The target is FlhD from Ralstonia pickettii, a transcriptional regulator of flagellar genes.

Target sequence: MDTQDIVSEISELNLTYLMLAQQMLAKDRDAALFRLGISEELADILLTMSPAQIVKLASTNMMLCRFRFDDHAILGLVTQPHRDKGLQQSQMSILLARQAVEQIS

The binder is a nanobody of 119 residues, with this starting sequence: ELQLVESGGGLVQAGGSLTVSCAASGFTKNVPYSGWSRQAPGKERELVAAITRGGNTLYADTVKGRFTISRDNAKNTLYLQMNSLKPEDTAMYYCAKYAFEGTDLVEYWGQGTQVTVSG

Backbone model:
Amino acid sequence: MDTQDIVSEISELNLTYLMLAQQMLAKDRDAALFRLGISEELADILLTMSPAQIVKLASTNMMLCRFRFDDHAILGLVTQPHRDKGLQQSQMSILLARQAVEQIS
Amino acid sequence: ELQLVESGGGLVQAGGSLTVSCAASGFTKNVPYSGWSRQAPGKERELVAAITRGGNTLYADTVKGRFTISRDNAKNTLYLQMNSLKPEDTAMYYCAKYAFEGTDLVEYWGQGTQVTVSG
């Protein structure tokens, strides 16, 4: 996969992500805020963006979505063998609930 | 090498329907999405519909529920079905394709096809 293919795949993924985020926010704003992990300010911006603005934002060569997990704590829980899966799920939910909401500057 | 030719425009009564089409050539890969833009006299060009390579669609609020973007990959053709047309929809309609040249996303347009809604 060459560089053009990579940036094309990133752009399509970004566009799909932005379209889904907009649909989620329009359907149930509070649920969308929780599932997306974004600030109310960003959610309001996303909800009002025109198609041209969404396409322009999606066309960056950088992924817009990123891991929501704490790299060390949460990934350690998931990758540990022989752990109780129910306990791991509970620990992940607690850690995710305490993380700060993502903000865009 | 890259060519976009729109067709199917014309005069239609308010409340009527019209389909415009776009024949594309020279676009072999690296086209993450395609779309339709329109420009009325004295106004900015507006992207009204887009479709991703995977088939997901995006519409401007002003046309949502009335316009449908689709494509026929075998014919290399993009379509915009316009229903419940209003005088405000009067514009030159351009097919848009987005292709990467290196790492830059380049927007390509055709010559446009005029849609006039009277009523």
């Amino acid at each position: 996969m060459d560089t053009q293919d990579i940036v094309s795949e990133i752009s399509e993924l970004n566009l799909t992500y932005l379209m889904l985020a907009q649909q989620m926010l329009a359907k149930d704003r509070d649920a969308a805020l929780f599932r997306l992990g974004i600030s109310e300010e960003l959610a309001d911006i996303l909800l009002t963006m025109s198609p041209a603005q969404i396409v322009k934002l999606a066309s960056t060569n950088m992924m817009l979505c990123r891991f929501r997990f704490d790299d060390h704590a949460i990934l350690g829980l998931v990758t540990q063998p022989h752990r109780d899966k129910g306990l791991q799920q509970s620990q992940m939910s607690i850690l995710l609930a305490r993380q700060a909401v993502e903000q865009i500057s | 090498e890259l060519q976009l030719v729109e067709s199917g425009g014309g005069l239609v009564q308010a409340g009527g329907s019209l389909t415009v089409s776009c024949a594309a050539s020279g676009f072999t890969k690296n086209v993450p999405y395609s779309g339709w833009s329109r420009q009325a006299p004295g106004k900015e060009r507006e992207l009204v519909a887009a479709i991703t390579r995977g088939g997901n669609t995006l519409y401007a609020d002003t046309v949502k529920g009335r316009f449908t973007i689709s494509r026929d990959n075998a014919k290399n053709t993009l379509y915009l079905q316009m229903n419940s047309l209003k005088p405000e929809d009067t514009a030159m309609y351009y097919c848009a394709k987005y292709a990467f040249e290196g790492t830059d996303l380049v927007e390509y347009w055709g010559q446009g096809t005029q849609v006039t809604v009277s009523g």

The site on FlhD combines an N-terminal, mostly helical stretch from D2 to Q23 with a second helical stretch from P51 to A58 and the loop from S59 to N61. Numbering is sequential along each chain, with no antibody scheme applied. Mutations are always in the binder, and each variant is made from and compared with the template, the best design so far. All structures and effects on binding are computed, not measured.

## Variant 1

Consider N30→Y + N56→R + L58→E + L105→S: relative to the starting design, predicted affinity is lowered. The mutations span all three CDRs, but neither design is placed reliably on FlhD, so contacts cannot explain the loss.

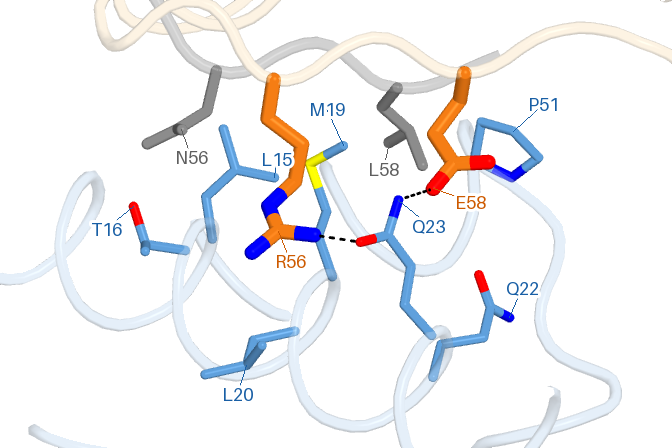
L58→E and N56→R near target L15, T16, M19 and P51, with old side chains in gray, new ones in orange and target residues in blue. Only one of the repeated predictions is pictured each time, with dashes for its possible hydrogen bonds; a bond that most other predictions lack is treated as absent in the text.

## Variant 2

The Y33→F + N56→L change is predicted to be neutral for binding. It removes a hydroxyl in CDR1 and an amide in CDR2, and the binding mode remains uncertain. The starting design stays as the template.

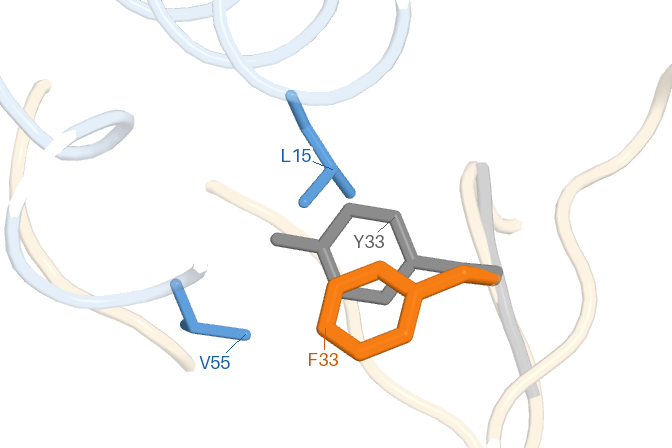
Y33→F near target L15 and V55, with the old binder laid onto the new pose.

## Variant 3

With F100→Y + L105→F, predicted affinity is higher than the template's. The nanobody now takes a defined position. In CDR3, Y100 lies against target V7, S8 and S11 and hydrogen-bonds to target S11 and the backbone of target S59, while F105 rests on target S59.

The added hydroxyl and the new ring plausibly help CDR3 bridge the two parts of the site, though their contributions cannot be separated. Both mutations are carried forward.

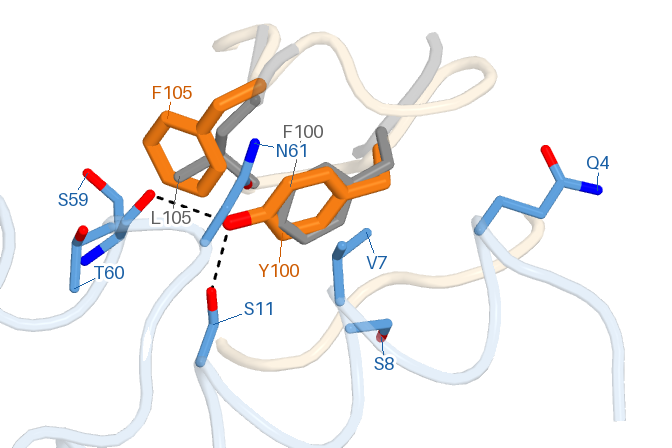
F100→Y and L105→F with target V7, S8, S11 and S59.

## Variant 4

N30→S + P32→I + Y33→W + R53→N seems to diminish predicted affinity. Binder R53 forms salt bridges with target E9 and E12, whereas N53 keeps only a hydrogen bond to target S8. Binder Y33 sits among target S11, L15, V55 and A58, but W33 retains only V55 of these and hydrogen-bonds to target S59.

The pose also shifts. Lost charge pairing and an oversized ring are both reasonable suspects, and the template is kept.

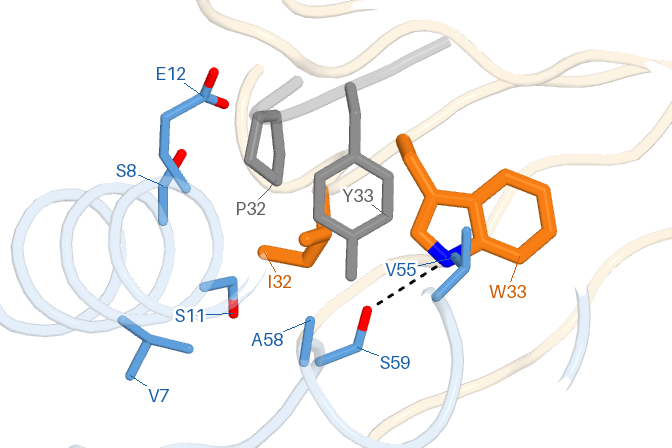
Y33→W and P32→I with target V7, S8, S11, V55 and S59.

## Variant 5

Between the template and the N56→F + G102→I variant, neither is predicted to bind better. Position 56 moves from target M19 to target T16, and position 102 loses its backbone hydrogen bond to target Q4. Binder K29 gains a salt bridge with target D5 as other CDR1 contacts drop away. Gains and losses may cancel, and neither mutation is adopted.

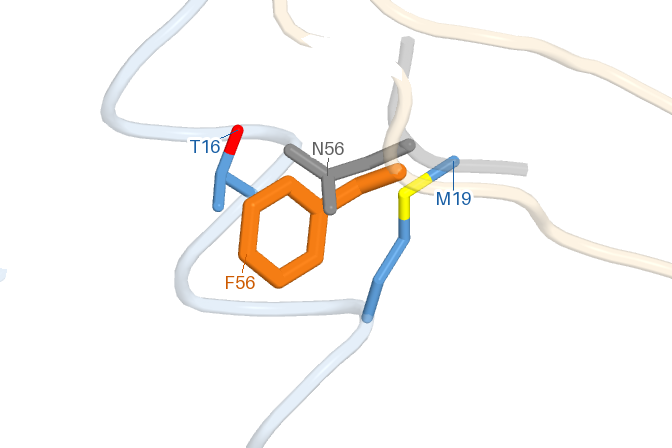
N56→F with target T16 and M19.

## Variant 6

Consider K29→R + G54→R: modelled affinity is neither raised nor lowered. R29 forms a salt bridge with target D5, which the lysine only grazes. R54 keeps the glycine's backbone hydrogen bond to target E12 and adds salt bridges to target E9 and E12. Exposed ion pairs may barely repay the cost of shedding water, which could explain the lack of benefit. The template is unchanged.

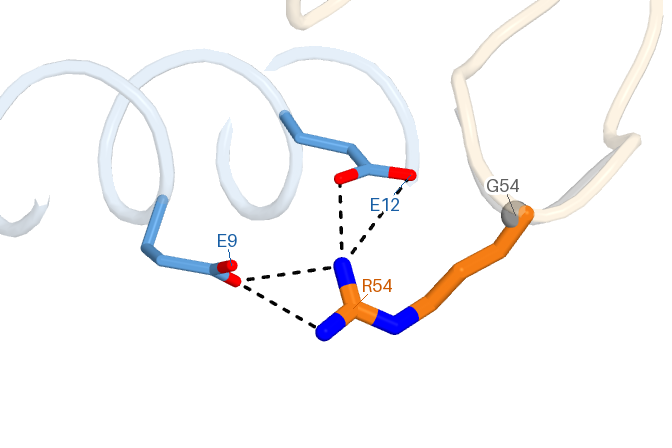
G54→R with target E9 and E12.

## Variant 7

The N30→G + V31→I + N56→R + L58→M change is predicted to hurt binding badly. In the template, N30 contacts target Q4 and S8, N56 meets target M19, and L58 covers target M19, P51 and I54. The variant has no dependable pose and is dropped. A looser CDR1 or a charge beside the hydrophobic patch could be responsible, but no single mutation can be blamed.

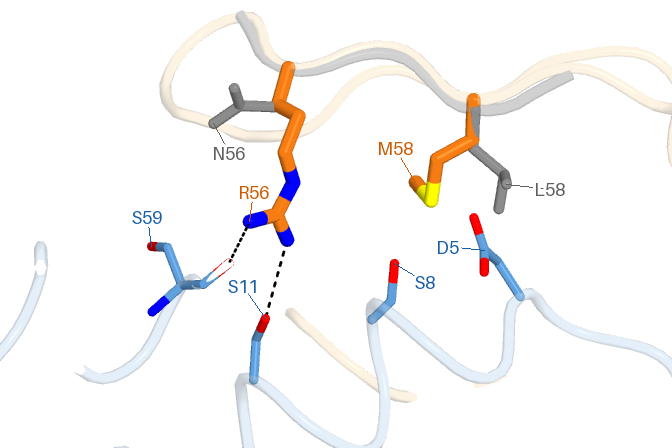
L58→M and N56→R, with the old binder laid onto the new pose and target D5, S8, S11 and S59 drawn.

## Variant 8

For L58→F + Y98→L, predicted affinity is similar to the template's. The pose, however, differs. F58 leaves target P51 and I54 to lie along target T16, M19, L20 and Q23. L98 keeps the tyrosine's contact with target V55 and adds target P51 and A52. This largely hydrophobic surface appears to accept another arrangement without rewarding it, so the template stands.

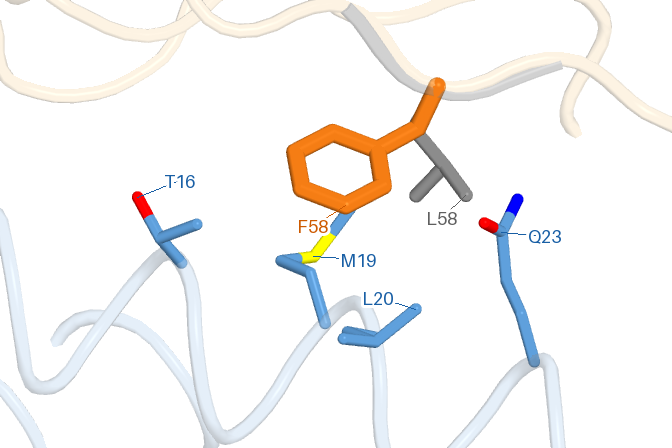
L58→F with target T16, M19, L20 and Q23, the old binder overlaid on the new pose.

## Variant 9

P32→Y + T52→K + L58→S + Y100→E seems to diminish predicted affinity sharply, and the binder no longer settles in a clear position. Serine removes the leucine that covers target M19, P51 and I54, and glutamate removes the ring lying on target V7, S8 and S11. Larger residues also replace P32 and T52, both beside target E12. Lost packing and crowding are each plausible, and nothing is kept.

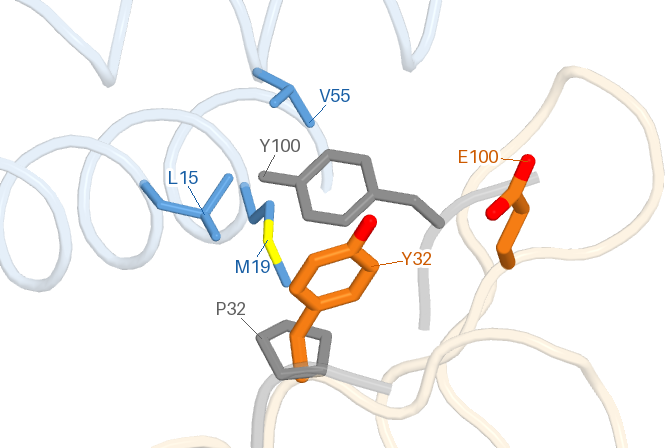
Y100→E and P32→Y, with the old binder laid onto the new pose and target L15, M19 and V55 drawn.

## Variant 10

Of the template and the T52→N + Y59→M variant, the better predicted binder is the template. Binder T52 fits against target E12 and L15, whereas binder Y59 only brushes target P51. That makes the threonine the likelier loss, but the variant's placement is uncertain, and the tyrosine could matter by supporting the nanobody's own structure.

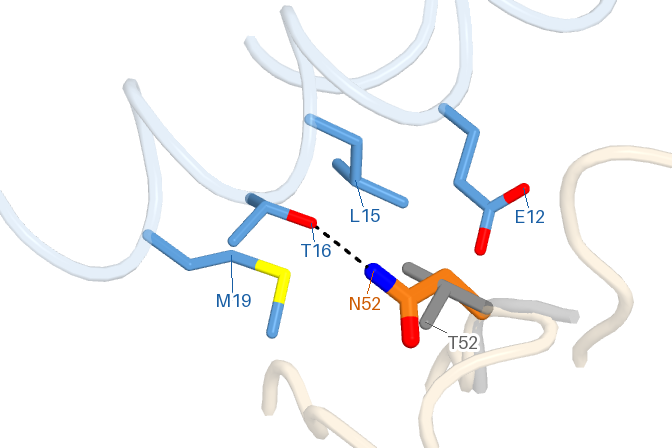
T52→N with target E12, L15, T16 and M19.

## Variant 11

With K29→R + G54→R + T57→A + Y98→F, expected affinity is higher. R54 again pairs with target E9 and E12, while R29 makes no lasting contact. Like the residues they replace, A57 skims target M19 and Q23 and F98 rests on target V55. Elsewhere, binder Y33 gains contact with target E12, and binder A60 with target P51.

The two arginines alone are neutral in variant 6, so the gain appears to need T57→A, Y98→F or both, perhaps together with the arginines. Each removes a hydroxyl near hydrophobic target residues, which may ease burial. This variant becomes the template.

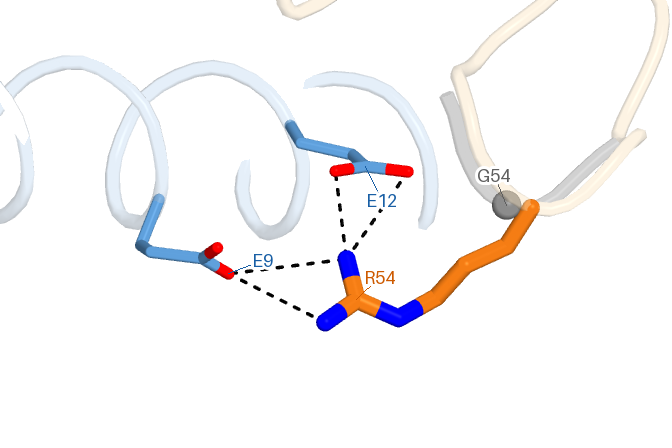
G54→R beside target E9 and E12.

## Variant 12

The N56→F + L58→M change is predicted to help binding. F56 trades target M19 for target T16, and M58 covers the same target M19, P51 and I54 as the leucine. CDR1 adjusts too: R29 gains salt bridges with target D2 and D5, and Y33 moves its hydrogen bond from the backbone of target V55 to target S59.

Flexible methionine may let the interface settle more closely. However, F56 also appears in neutral variant 5 and M58 in the much poorer variant 7, so their value probably depends on their surroundings. Both are carried forward.

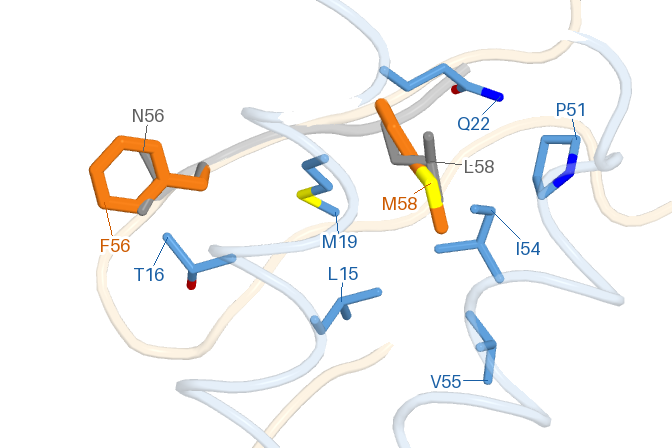
L58→M and N56→F with target T16, M19, P51 and I54.

## Variant 13

G102→N + T103→L seems to enhance predicted affinity slightly. G102 only grazes target Q4, and T103 and both new residues lack any consistent contact with FlhD, so the interface does not explain this small gain. Both mutations join the template.

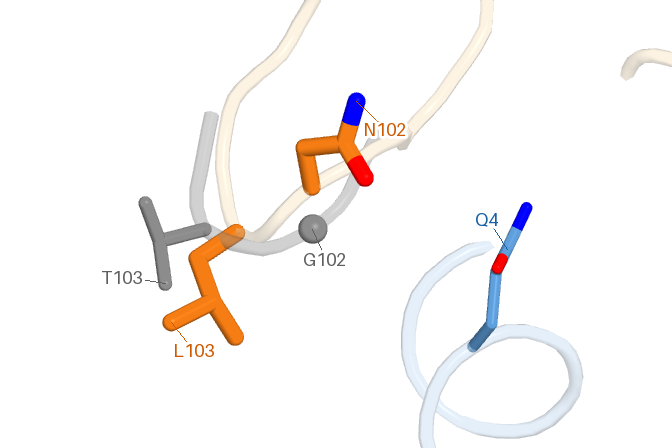
G102→N and T103→L with target Q4.

## Variant 14

Of the template and the T28→V + R29→S + N30→G + D104→E variant, the template is predicted to bind far better. S29 cannot keep the arginine's salt bridges with target D2 and D5, although G30 adds a backbone hydrogen bond to target S8. Further away, binder Y33 loses its bond to target S59, and binder F105 comes off target V7 and S11.

The arginine may by now anchor this edge of the interface. Glycine at 30 is also suspect, since it features in the large loss of variant 7 as well.

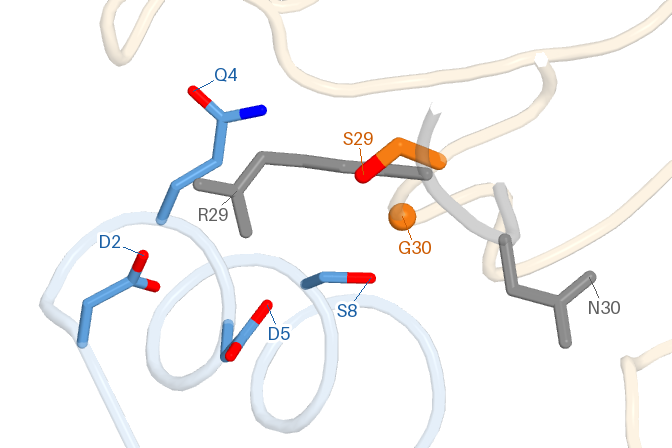
R29→S and N30→G with target D2, Q4, D5 and S8.

## Variant 15

Consider Y33→H + F98→I: predicted affinity is greatly lowered. Y33 spans both parts of the site, touching target S11, E12, L15, V55 and S59, while the smaller H33 reaches only target S11 and L15. I98 scarcely meets target V55, on which the phenylalanine rests. Both mutations thus withdraw from the same valine, a likely cause of the loss, and CDR2 also sheds packing on target E12 and T16. The template is retained.

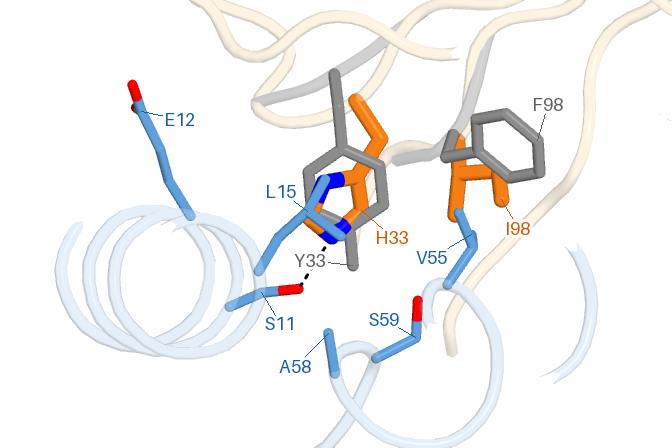
Y33→H and F98→I with target S11, L15, V55 and S59.

## Variant 16

The T52→I + F56→N change is expected to hurt binding severely. T52 sits against target E12, L15 and M19, whereas I52 touches target L15 and T16. N56 gives up the ring's contact with target T16. Binder R54 also loses its salt bridge to target E9 and its backbone bond to target E12.

A bulkier, nonpolar residue at 52 may push CDR2 off the glutamates, though the reversion at 56 could contribute. Neither mutation is kept.

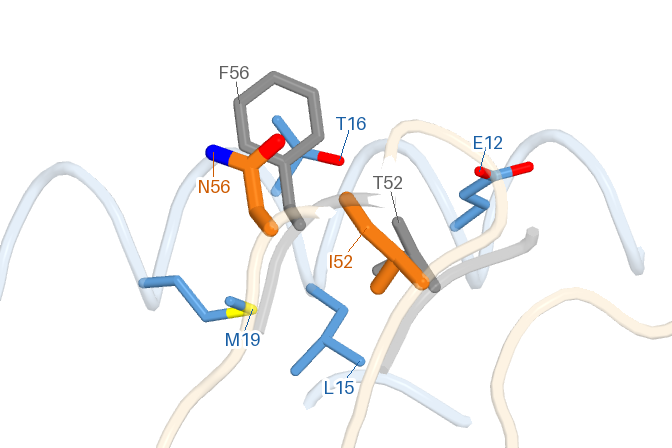
T52→I and F56→N with target E12, L15, T16 and M19.

## Variant 17

For A57→T + M58→L + F98→Y + F105→L, predicted affinity is far lower than the template's. All four restore starting residues, and no reliable pose remains. In the template, M58 and F98 cover hydrophobic target residues, and F105 lies across target V7, S11, S59 and T60. The result supports the four template residues as a group without ranking them, and suggests that Y100 and the arginines are not enough to hold the pose.

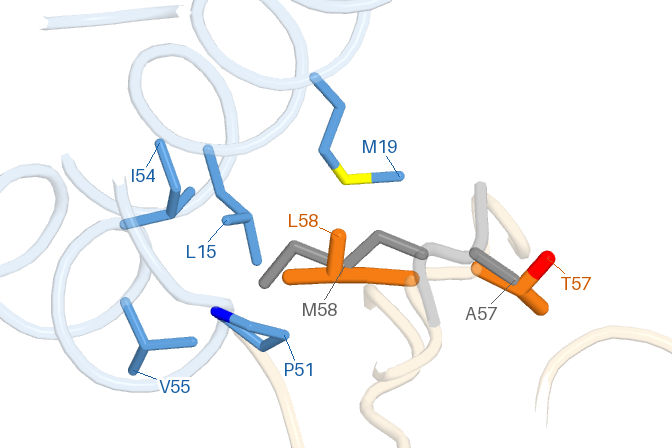
M58→L and A57→T with target L15, M19, P51, I54 and V55.

## The final design

The best design is variant 13, which is predicted to bind far better than the start, with moderate confidence in its modelled interface. It carries K29→R + G54→R + N56→F + T57→A + L58→M + Y98→F + F100→Y + G102→N + T103→L + L105→F.

Final sequence: ELQLVESGGGLVQAGGSLTVSCAASGFTRNVPYSGWSRQAPGKERELVAAITRRGFAMYADTVKGRFTISRDNAKNTLYLQMNSLKPEDTAMYYCAKFAYENLDFVEYWGQGTQVTVSG

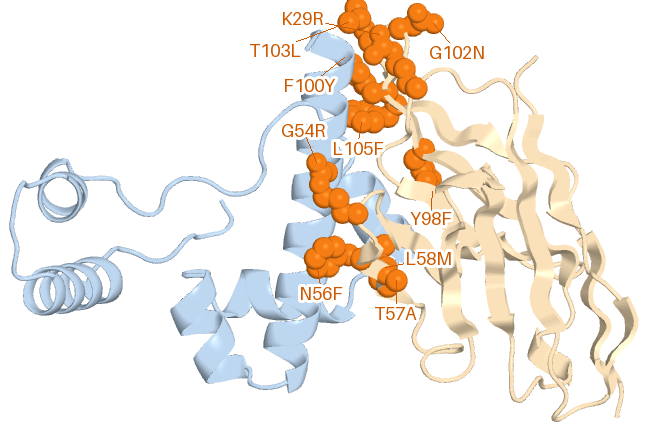
The final complex, with the target in pale blue, the binder in pale orange and side chains that differ from the start as orange spheres.

## What FlhD wants from a binder

The predictions favor aromatic residues where the two parts of the site meet: binder Y33 reaching from target S11 and L15 to V55 and S59, F98 on target V55, Y100 on target Q4 and V7, and F105 between the target's N-terminal helix and its S59 loop. The hydrophobic patch of target M19, P51, A52, I54 and V55 suits nonpolar cover, supplied by binder M58 and framework L47 and A60, with F56 alongside on target T16. Position 52 fares best as a compact threonine.

Binder R29 faces target D2 and D5, and binder R53 and R54 face target E9 and E12, although adding salt bridges alone brings no predicted gain. The predictions disfavor variants that strip the arginine from 29 or 53, put glycine at 30, tryptophan or histidine at 33, or polar residues at 58, or replace T52. Each of those mutations comes with others, so these cautions are inferences from combinations.